Side-chain swaps in a nanobody against a bacterial glyoxalase-family protein

The target was a bacterial glyoxalase/fosfomycin resistance/dioxygenase domain-containing protein.

Target sequence: MYLGHFSVSLAVKDIRKSLTFYEALGFEKLDGDVEQNWLILKSGEAKIGLFQGMFEEDLLTFNPSDARALEKALKDKGIEPETGTSGDEGPAHFVLKDPDGRTILVDQF

Starting nanobody, numbered sequentially along the chain: QVQLVESGGGLVQAGGSLRLSCAASGFNSGIIGMAWFRRAPGKEREFVAAIDSFFGETFYTDSVKGRFTISRDHAKNTVSLQMNSLRPEDTAVYYCAAKSPALLLRGELDYWGQGTRVTVSA

Predicted starting complex, target first:
């Protein structure tokens, strides 16, 4: 089982301050726009999303090739998503909560 | 107000090529992913290709793999679909769709274009 590429989607209070901080750590902008309150940053293999005002908690984010198949496989193991996929084909997502309440977003484009 | 405008459709013979473009404008919260869908006459809309902003990953339905290429131009805020080796069964209206970062947890594509017609003659 492979959940796809991993990143952390961070809920930030001040995206400009956060950008300055992560740039000082050696991250560089890959996509997004500070004026639109979102950025995707990269440092080597590490990828971090910064999002201001879009959600309240940090997300563990995975981008799979087939979210619907993953959801089915997880349900077969007794793991029920908090929010499941919809539709039959194309982009899909589901949301899990881990035992400590962390939000995991599994998002296929 | 966000608008997605497709262009590049037309009539082409089987084996030919077309390049579709989708221009996005008027978005306040941005676009974190873009996709192409198509609807053939009398059929449901089906997924064709997508590109994300997180890793630049591309995704294709099986019937177009190796023939179609999706790409994004960040400077122009456009996405393109290069369609090679076209077949009559590729005849459809092609729609551009986009996902807002503000709706990451909802997962639905928020914005759709009006479509551009592609006709592939035998």
């Amino acid at each position: 089982m492979y959940l796809g590429h991993f990143s952390v989607s961070l809920a930030v209070k001040d995206i400009r301050k956060s950008l300055t901080f992560y740039e000082a750590l050696g991250f560089e902008k890959l996509d997004g726009d500070v004026e639109q309150n979102w950025l995707i940053l990269k440092s080597g293999e590490a990828k971090i999303g910064l999002f201001q005002g879009m959600f309240e908690e940090d997300l563990l984010t995975f981008n799979p090739s087939d979210a619907r198949a993953l959801e089915k496989a997880l349900k077969d193991k007794g793991i029920e998503p908090e929010t499941g996929t919809s539709g039959d084909e194309g982009p899909a997502h589901f949301v899990l909560k881990d035992p400590d309440g962390r939000t995991i977003l599994v998002d296929q484009f | 107000q966000v608008q997605l405008v497709e262009s590049g459709g037309g009539l082409v013979q089987a084996g030919g090529s077309l390049r579709l473009s989708c221009a996005a404008s008027g978005f306040n919260s941005g676009i974190i992913g873009m996709a192409w869908f198509r609807r053939a006459p009398g059929k449901e809309r089906e997924f064709v290709a997508a590109i994300d902003s997180f890793f630049g990953e591309t995704f294709y339905t099986d019937s177009v793999k190796g023939r179609f290429t999706i790409s994004r131009d960040h400077a122009k805020n456009t996405v393109s679909l290069q369609m090679n080796s076209l077949r009559p069964e590729d005849t459809a209206v092609y729609y551009c769709a986009a996902k807002s970062p503000a709706l990451l947890l909802r997962g639905e594509l928020d914005y759709w274009g009006q479509g551009t017609r592609v006709t592939v003659s035998a």

Every structure and effect on binding described here was a computed prediction, presumably reasonable but never measured.

1. The first mutant combined Ser53→Ala, Phe55→Trp and Asp110→Tyr in the binder. Ser53 had hydrogen-bonded to target Asp31 and touched Trp38, Phe55 had rested on target His5 and Lys47, and Asp110 had lacked a steady partner. The mutant was flagged as probably far tighter than the starting design. The pose shifted: Trp55 added packing and a backbone hydrogen bond at target Phe6, and binder Asn28 bonded to target Gln36 and Asn37. The larger indole ring may have helped, although no swap was isolated. All three were carried forward.

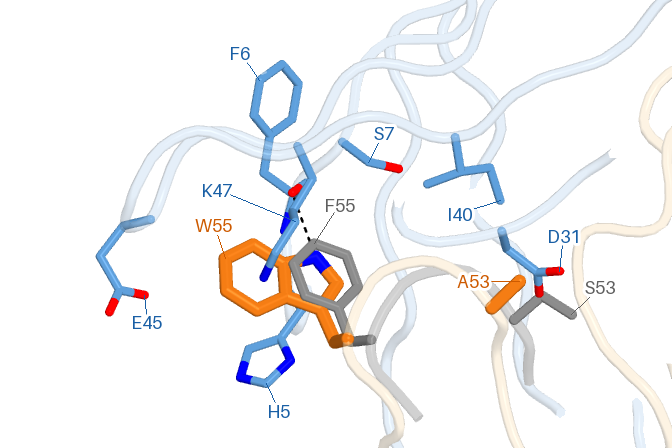
Phe55→Trp and Ser53→Ala, with old side chains gray, new ones orange, and target residues including His5, Phe6, Asp31 and Lys47 blue. Dashes in these pictures mark polar contacts in a single prediction; the text goes by what most predictions agree on, which may be fewer bonds.

2. Gly56→Gln added a side chain at a CDR2 position with no lasting target contact. For this mutant, predicted affinity rose relative to the best design so far. Gln56 lay against target Leu30, and the added packing presumably outweighed the loss of the hydrogen bond from binder Trp55 to target Phe6. The swap was kept.

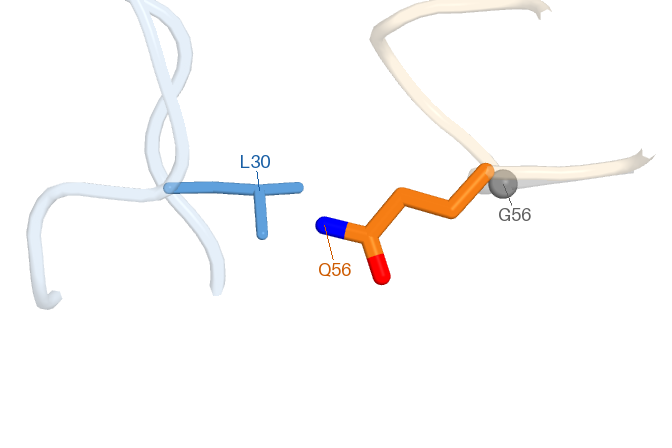
Gly56→Gln beside target Leu30.

3. Gly30→Val, Asp52→Trp and Trp55→Asn came together. Gly30 had grazed target Trp38, Phe51 and Met54, Asp52 had touched target Phe109, and Trp55 had covered target His5, Phe6 and Lys47. The resulting nanobody was predicted to be a far looser binder than the best design so far. It could not be placed reliably on the target, so no contacts explained the loss, and it was discarded.

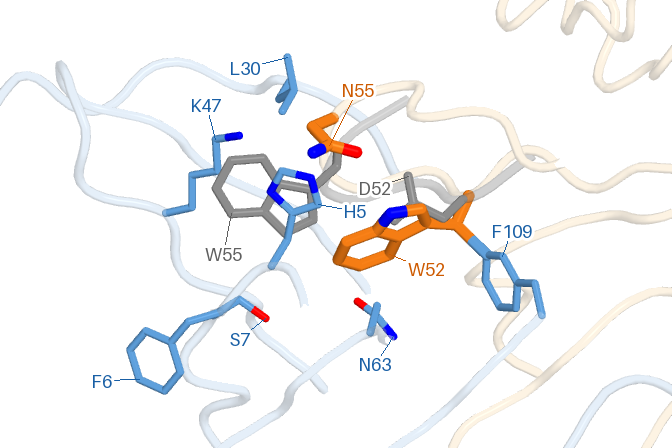
Trp55→Asn and Asp52→Trp, with target residues including His5, Phe6, Lys47 and Phe109.

4. The next swaps were Asn28→Thr, Ile32→Thr and Gln56→Gly. Asn28 had bonded to target Gln36 and Asn37 and touched Met54, while Ile32 and Gln56 had met target Phe51 and Leu30, respectively. With these swaps made, the best design so far was expected to remain much the better binder. Both threonines made only faint contact, and Gly56 made no steady contact. The replacements probably lacked the reach or shape of the originals.

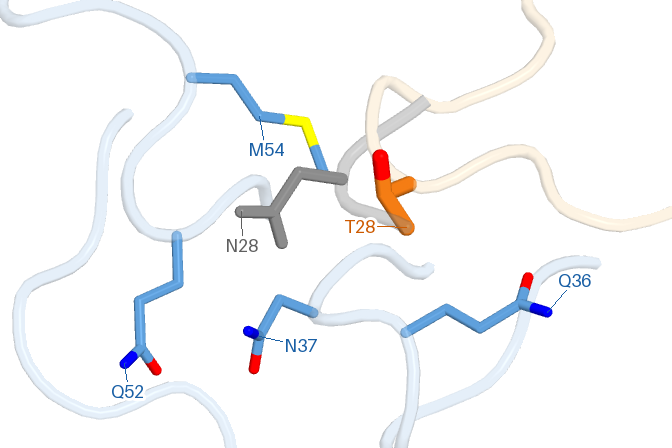
Asn28→Thr with target Gln36, Asn37, Gln52 and Met54.

5. Asn28→Ser replaced the partner of target Gln36, Asn37 and Met54, and Gly33→Val enlarged a residue that had skimmed target Phe109. In this mutant, modelled recognition of the target was far poorer than in the best design so far. Val33 settled against Phe109, but Ser28 lost both hydrogen bonds, and binder Lys99 lost its packing against target Asp107. Serine may have been too short, or valine may have displaced its neighbors.

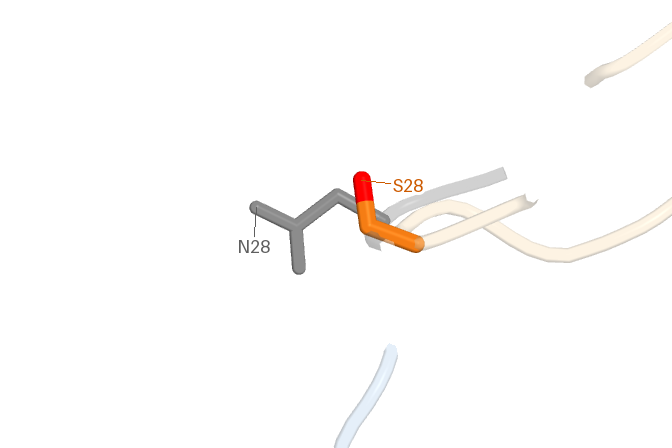
Asn28→Ser, with the old binder laid onto the new pose and no target residue near enough to draw.

6. Gly107→His altered a CDR3 residue that had brushed target Thr83 and His93. The prediction flagged it as probably far looser than the best design so far. His107 gained no firm contact, and binder Asn28 lost its hold on target Gln36, Asn37 and Met54, although contacts appeared elsewhere with target Trp38 and Asn63. This single swap suggested that glycine's small size or flexibility helped seat the whole nanobody.

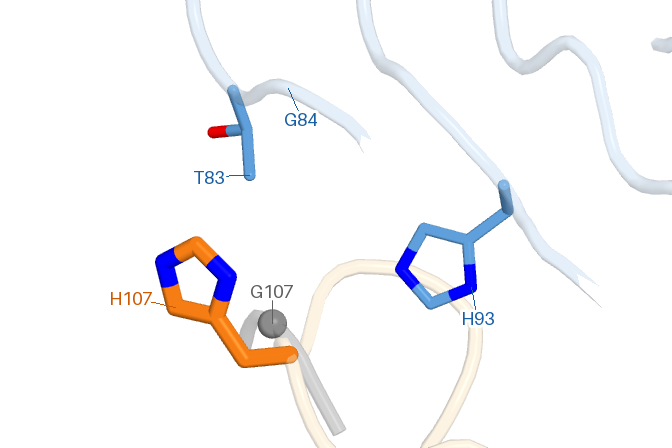
Gly107→His with target Thr83, Gly84 and His93.

7. This mutant carried Asp52→Asn, Leu109→Val and Tyr110→Met. Asp52 had touched target Phe109, Leu109 had lain along target Pro91, Ala92 and His93, and Tyr110 had also met Pro91. Predicted affinity fell steeply relative to the best design so far. Asn52 and Met110 both contacted Phe109, but Val109 disengaged, and binder Asn28 again lost its hydrogen bonds. That indirect change may have mattered more than the local ones.

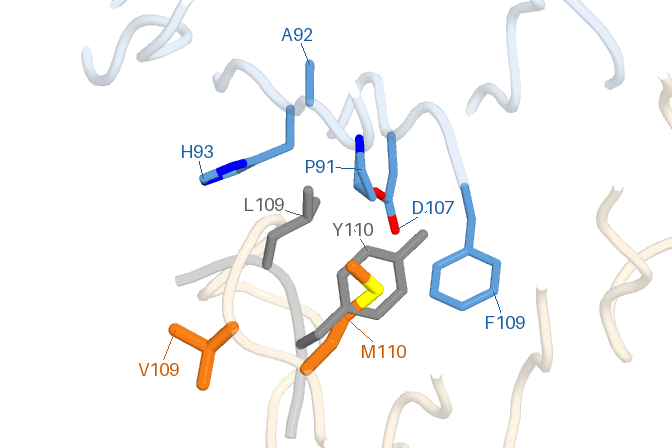
Leu109→Val and Tyr110→Met with target Pro91, Ala92, His93, Asp107 and Phe109.

8. Phe27→Gln, Gly30→Ser and Phe54→Gly were evaluated together. Phe27 and Gly30 had made only glancing contacts, whereas Phe54 had nestled among target Ser7, Ile40, Lys47, Ile48, Gly49 and Phe51. The result was computed to be a much looser binder than the best design so far. Ser30 pressed against target Trp38, Phe51 and Met54, but Gly54 scarcely reached the target. Uncovering the largely nonpolar strand surface beneath the ring was the likeliest cost.

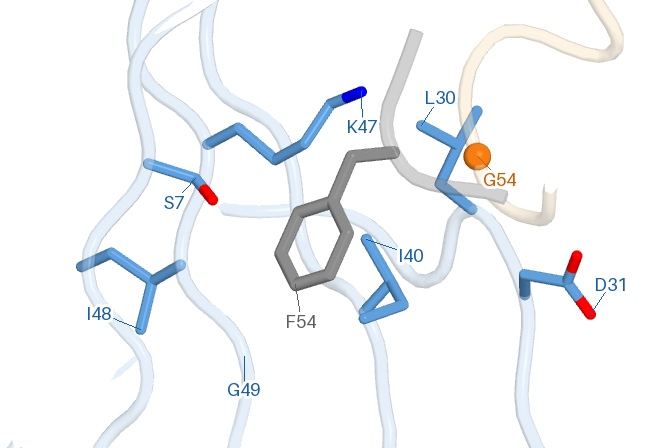
Phe54→Gly, with target residues including Ser7, Ile40, Lys47 and Gly49.

9. Phe54→His, Gln56→Leu and Glu57→Arg all lay in CDR2. Phe54 had covered the patch around target Ile40, Gln56 had touched target Leu30, and Glu57 had hydrogen-bonded to target His5. If these swaps went ahead, the best design so far was predicted to be the better binder by a wide margin. His54 retained only Ile40, Leu56 lost contact, and Arg57 touched His5 without a hydrogen bond. The smaller, more polar histidine probably suited the patch poorly, though all three swaps could have contributed.

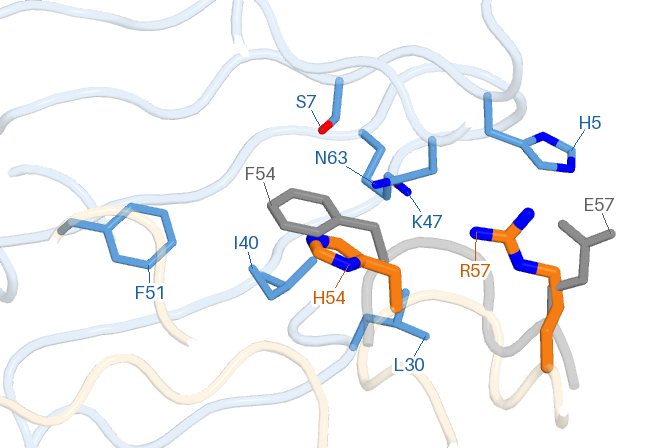
Phe54→His and Glu57→Arg, with target residues including His5, Ile40, Lys47 and Phe51.

10. Ile31→Leu, Met34→Arg and Glu108→Gln changed peripheral residues. Ile31 had grazed target Trp38, Glu108 had grazed target His93, and Met34 had made no steady contact. In this mutant, predicted recognition was better than in the best design so far. The new residues were no more engaged than the old, so their contacts did not explain the gain. Elsewhere, binder Ala53 met target Trp38 and binder Gln56 bonded to target Asp31, while some contacts with target Phe6, Gln36 and Phe109 lapsed. All three swaps were retained.

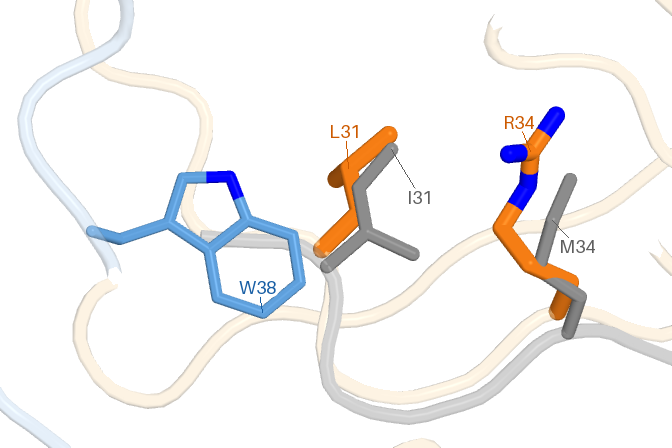
Ile31→Leu and Met34→Arg with target Trp38.

11. Gly26→Ser was paired with Leu109→Ser. Gly26 had brushed target Gln36, and Leu109 had rested on target Ala92 and His93. The pair was flagged in the prediction as probably tighter than the best design so far. Both serines made only light contact, while binder Asn28 traded packing against target Met54 for packing against Asn37. Leucine's bulk was apparently dispensable, but the source of the gain was unclear. Both swaps were carried forward.

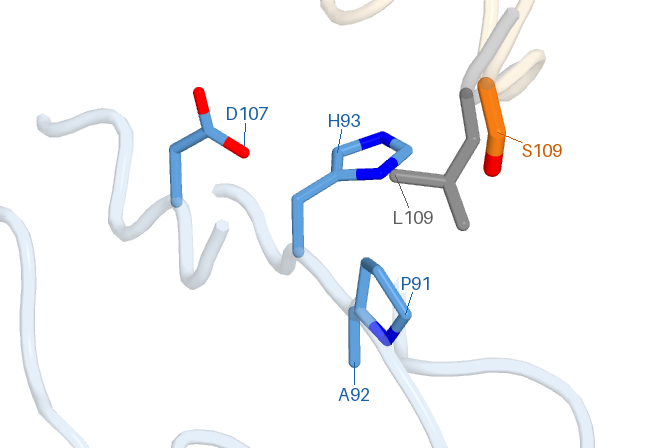
Leu109→Ser with target Pro91, Ala92, His93 and Asp107.

12. Ala53→Trp enlarged a residue lying against target Asp31 and Trp38. For this mutant, predicted affinity stayed about level with the best design so far. Trp53 kept the same partners, binder Phe54 exchanged target Phe51 for Lys47, and binder Gln56 lost its bond to Asp31. The site seemed to accommodate bulk without rewarding it, and alanine was kept.

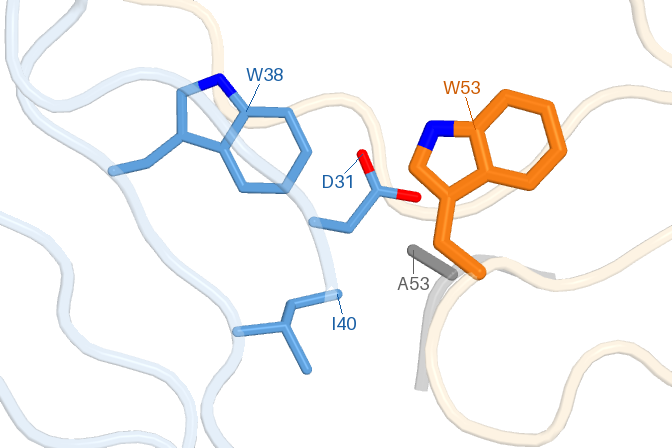
Ala53→Trp with target Asp31, Trp38 and Ile40.

13. Under evaluation next were Gly30→Met, Ile32→Gln and Trp55→Met. Gly30 had skimmed target Trp38, Phe51 and Met54, Ile32 had sat against the two aromatic rings, and Trp55 had spanned target His5 and Lys47. The mutant was modelled as a far looser binder than the best design so far. Met30 reached Met54, but Gln32 lost Phe51, Met55 traded Lys47 for target Asn63, and binder Glu57 lost its bond to His5. A polar amide on an aromatic patch and the missing indole were both plausible causes.

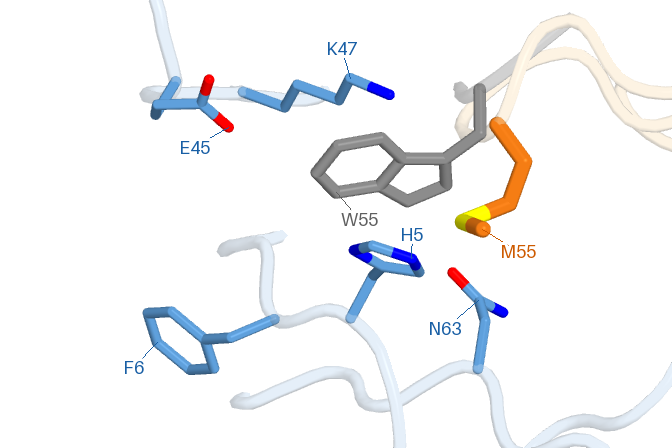
Trp55→Met with target His5, Phe6, Glu45, Lys47 and Asn63.

14. Ser26→Gly, Ala53→Ser and Gln56→Gly restored three starting residues. Ser26 had grazed target Gln36, Ala53 had touched target Asp31 and Trp38, and Gln56 had engaged target Leu30 and Asp31. With these reversions, the best design so far was expected to remain the better binder. Ser53 hydrogen-bonded to Asp31 but left Trp38, and Gly56 lost both partners. New hydrogen bonds, including several from CDR1, apparently did not repay those losses.

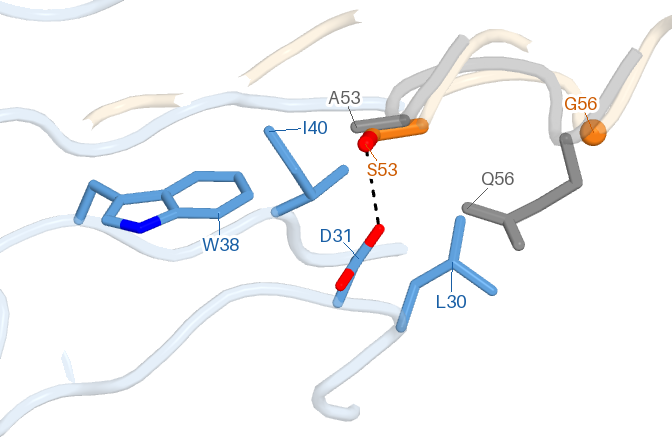
Ala53→Ser and Gln56→Gly with target Leu30, Asp31, Trp38 and Ile40.

15. Ala53→Pro came with Gly107→Asp and Tyr110→Phe. Ala53 had met target Asp31 and Trp38, Gly107 had brushed target Thr83 and His93, and Tyr110 had brushed target Pro91. In this mutant, computed recognition was far poorer than in the best design so far. The new aspartate's backbone bonded to His93 and Phe110 rested on Pro91, but Pro53 left its partners for target Phe109. Adding proline and removing glycine both restrict a backbone, which may have distorted the loops.

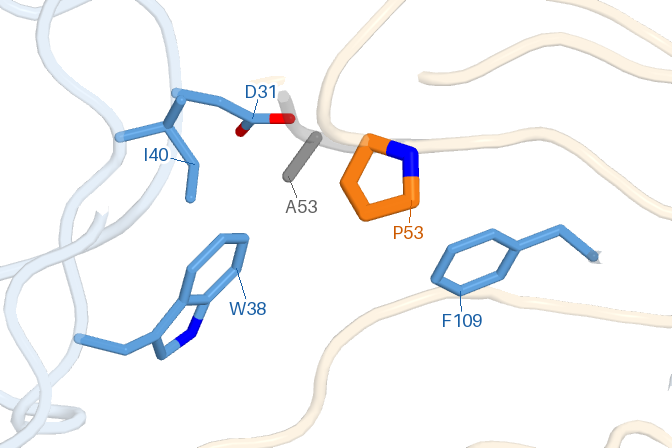
Ala53→Pro with target Asp31, Trp38, Ile40 and Phe109.

16. This mutant combined Phe54→Tyr, Trp55→Ser and Leu105→Val. Phe54 had covered the target's Ile40 patch, Trp55 had spanned target His5 and Lys47, and binder Leu105 had touched target Phe55, Leu59 and Val95. The prediction flagged it as probably looser than the best design so far. Tyr54 added hydrogen bonds to target Ser9 and the Val8 backbone, but Ser55 lost His5, and Val105 contacted only target Leu59 and Leu105. The two smaller side chains may have outweighed any benefit from the tyrosine hydroxyl.

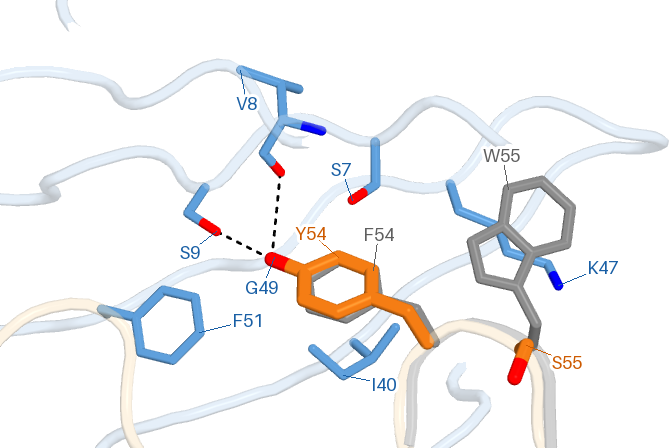
Phe54→Tyr and Trp55→Ser, with target residues including Val8, Ser9, Ile40 and Lys47.

17. Lys99→Ser and Tyr110→Asp both lay in CDR3. Lys99 had formed a salt bridge with target Asp107 and leaned on Phe109, while Tyr110 had grazed target Pro91. For this mutant, predicted affinity fell far below that of the best design so far. Ser99 hardly reached either partner, and Asp110 only skimmed Pro91. Removing a positive charge and adding a negative one probably suited the surface around target Asp107 poorly.

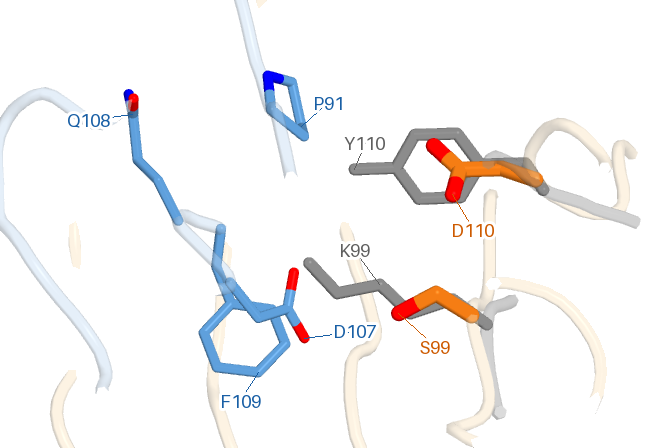
Lys99→Ser and Tyr110→Asp with target Pro91, Asp107, Gln108 and Phe109.

18. Ile32→Val and Trp55→Ala were evaluated as a pair. Ile32 had contacted target Trp38 and Phe51, and Trp55 had contacted target His5 and Lys47. The resulting nanobody was predicted to bind far more loosely than the best design so far. Val32 kept both partners and added target Phe109, whereas Ala55 merely grazed Lys47 and binder Glu57 again lost its bond to His5. Loss of the indole was therefore the likelier cause.

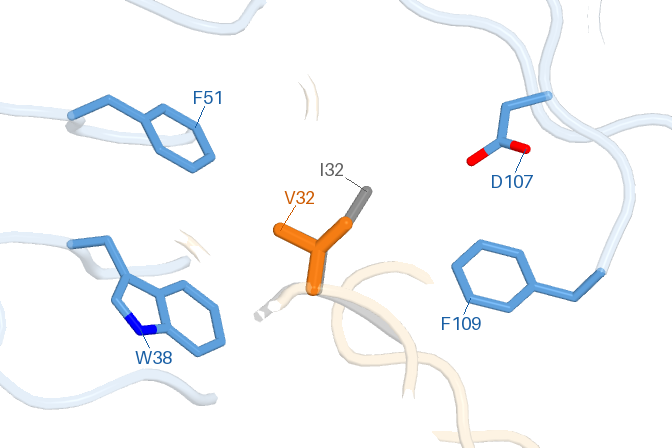
Ile32→Val with target Trp38, Phe51, Asp107 and Phe109.

19. Ser29→Leu and Gly33→Arg replaced residues that had lightly touched target Met54 and Phe109, respectively. If both went ahead, the best design so far was expected to stay the better binder. Leu29 gained nothing, while Arg33 formed a salt bridge with target Asp107, bonded to the Gln108 backbone and lay against Phe109. However, binder Asn28 lost target Asn37, and binder Phe47 lost target Pro91. As with valine, a side chain at position 33 may have gained local contacts at the expense of the overall fit.

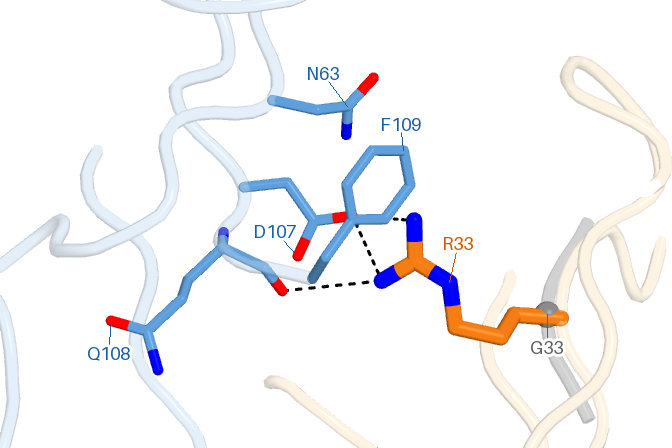
Gly33→Arg with target Asn63, Asp107, Gln108 and Phe109.

The best design overall was mutant 11, which carried Gly26→Ser, Ile31→Leu, Met34→Arg, Ser53→Ala, Phe55→Trp, Gly56→Gln, Glu108→Gln, Leu109→Ser and Asp110→Tyr. It was predicted to bind far better than the starting nanobody, and its interface was modelled with confidence.

Final sequence: QVQLVESGGGLVQAGGSLRLSCAASSFNSGLIGRAWFRRAPGKEREFVAAIDAFWQETFYTDSVKGRFTISRDHAKNTVSLQMNSLRPEDTAVYYCAAKSPALLLRGQSYYWGQGTRVTVSA

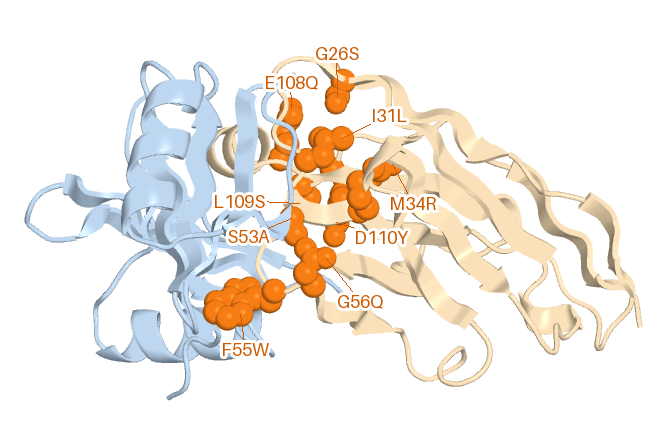
The whole final complex, with the target pale blue, the binder pale orange, and side chains that differ from the start as orange spheres.

The predictions favored a binder that covered the target's strands with large aromatic residues in CDR2: Phe54 over the Ile40 patch and Trp55 across His5 and Lys47. Beside them, polar Gln56 reached target Leu30 and Asp31, and Glu57 bonded to target His5. Alanine sufficed at position 53, although tryptophan was tolerated. In CDR1, the favored design had Asn28 hydrogen-bonded to target Asn37 and nonpolar Ile32 against target Trp38 and Phe51. In CDR3, it set positive Lys99 against target Asp107, Leu104 against target His93 and Leu105, and its own Leu105 against target Phe55, Leu59 and Val95. It also kept tyrosine at position 110 and needed no more than serine at 109.

The predictions disfavored mutants that shrank binder residues 54 or 55, replaced Asn28 or Lys99, put proline at 53, or added side chains at Gly33 or Gly107. Of these warnings, only the one at Gly107 rested on an isolated swap, and the others were inferred from combinations. New local contacts were not enough to raise predicted affinity, and they often came with losses elsewhere in the interface.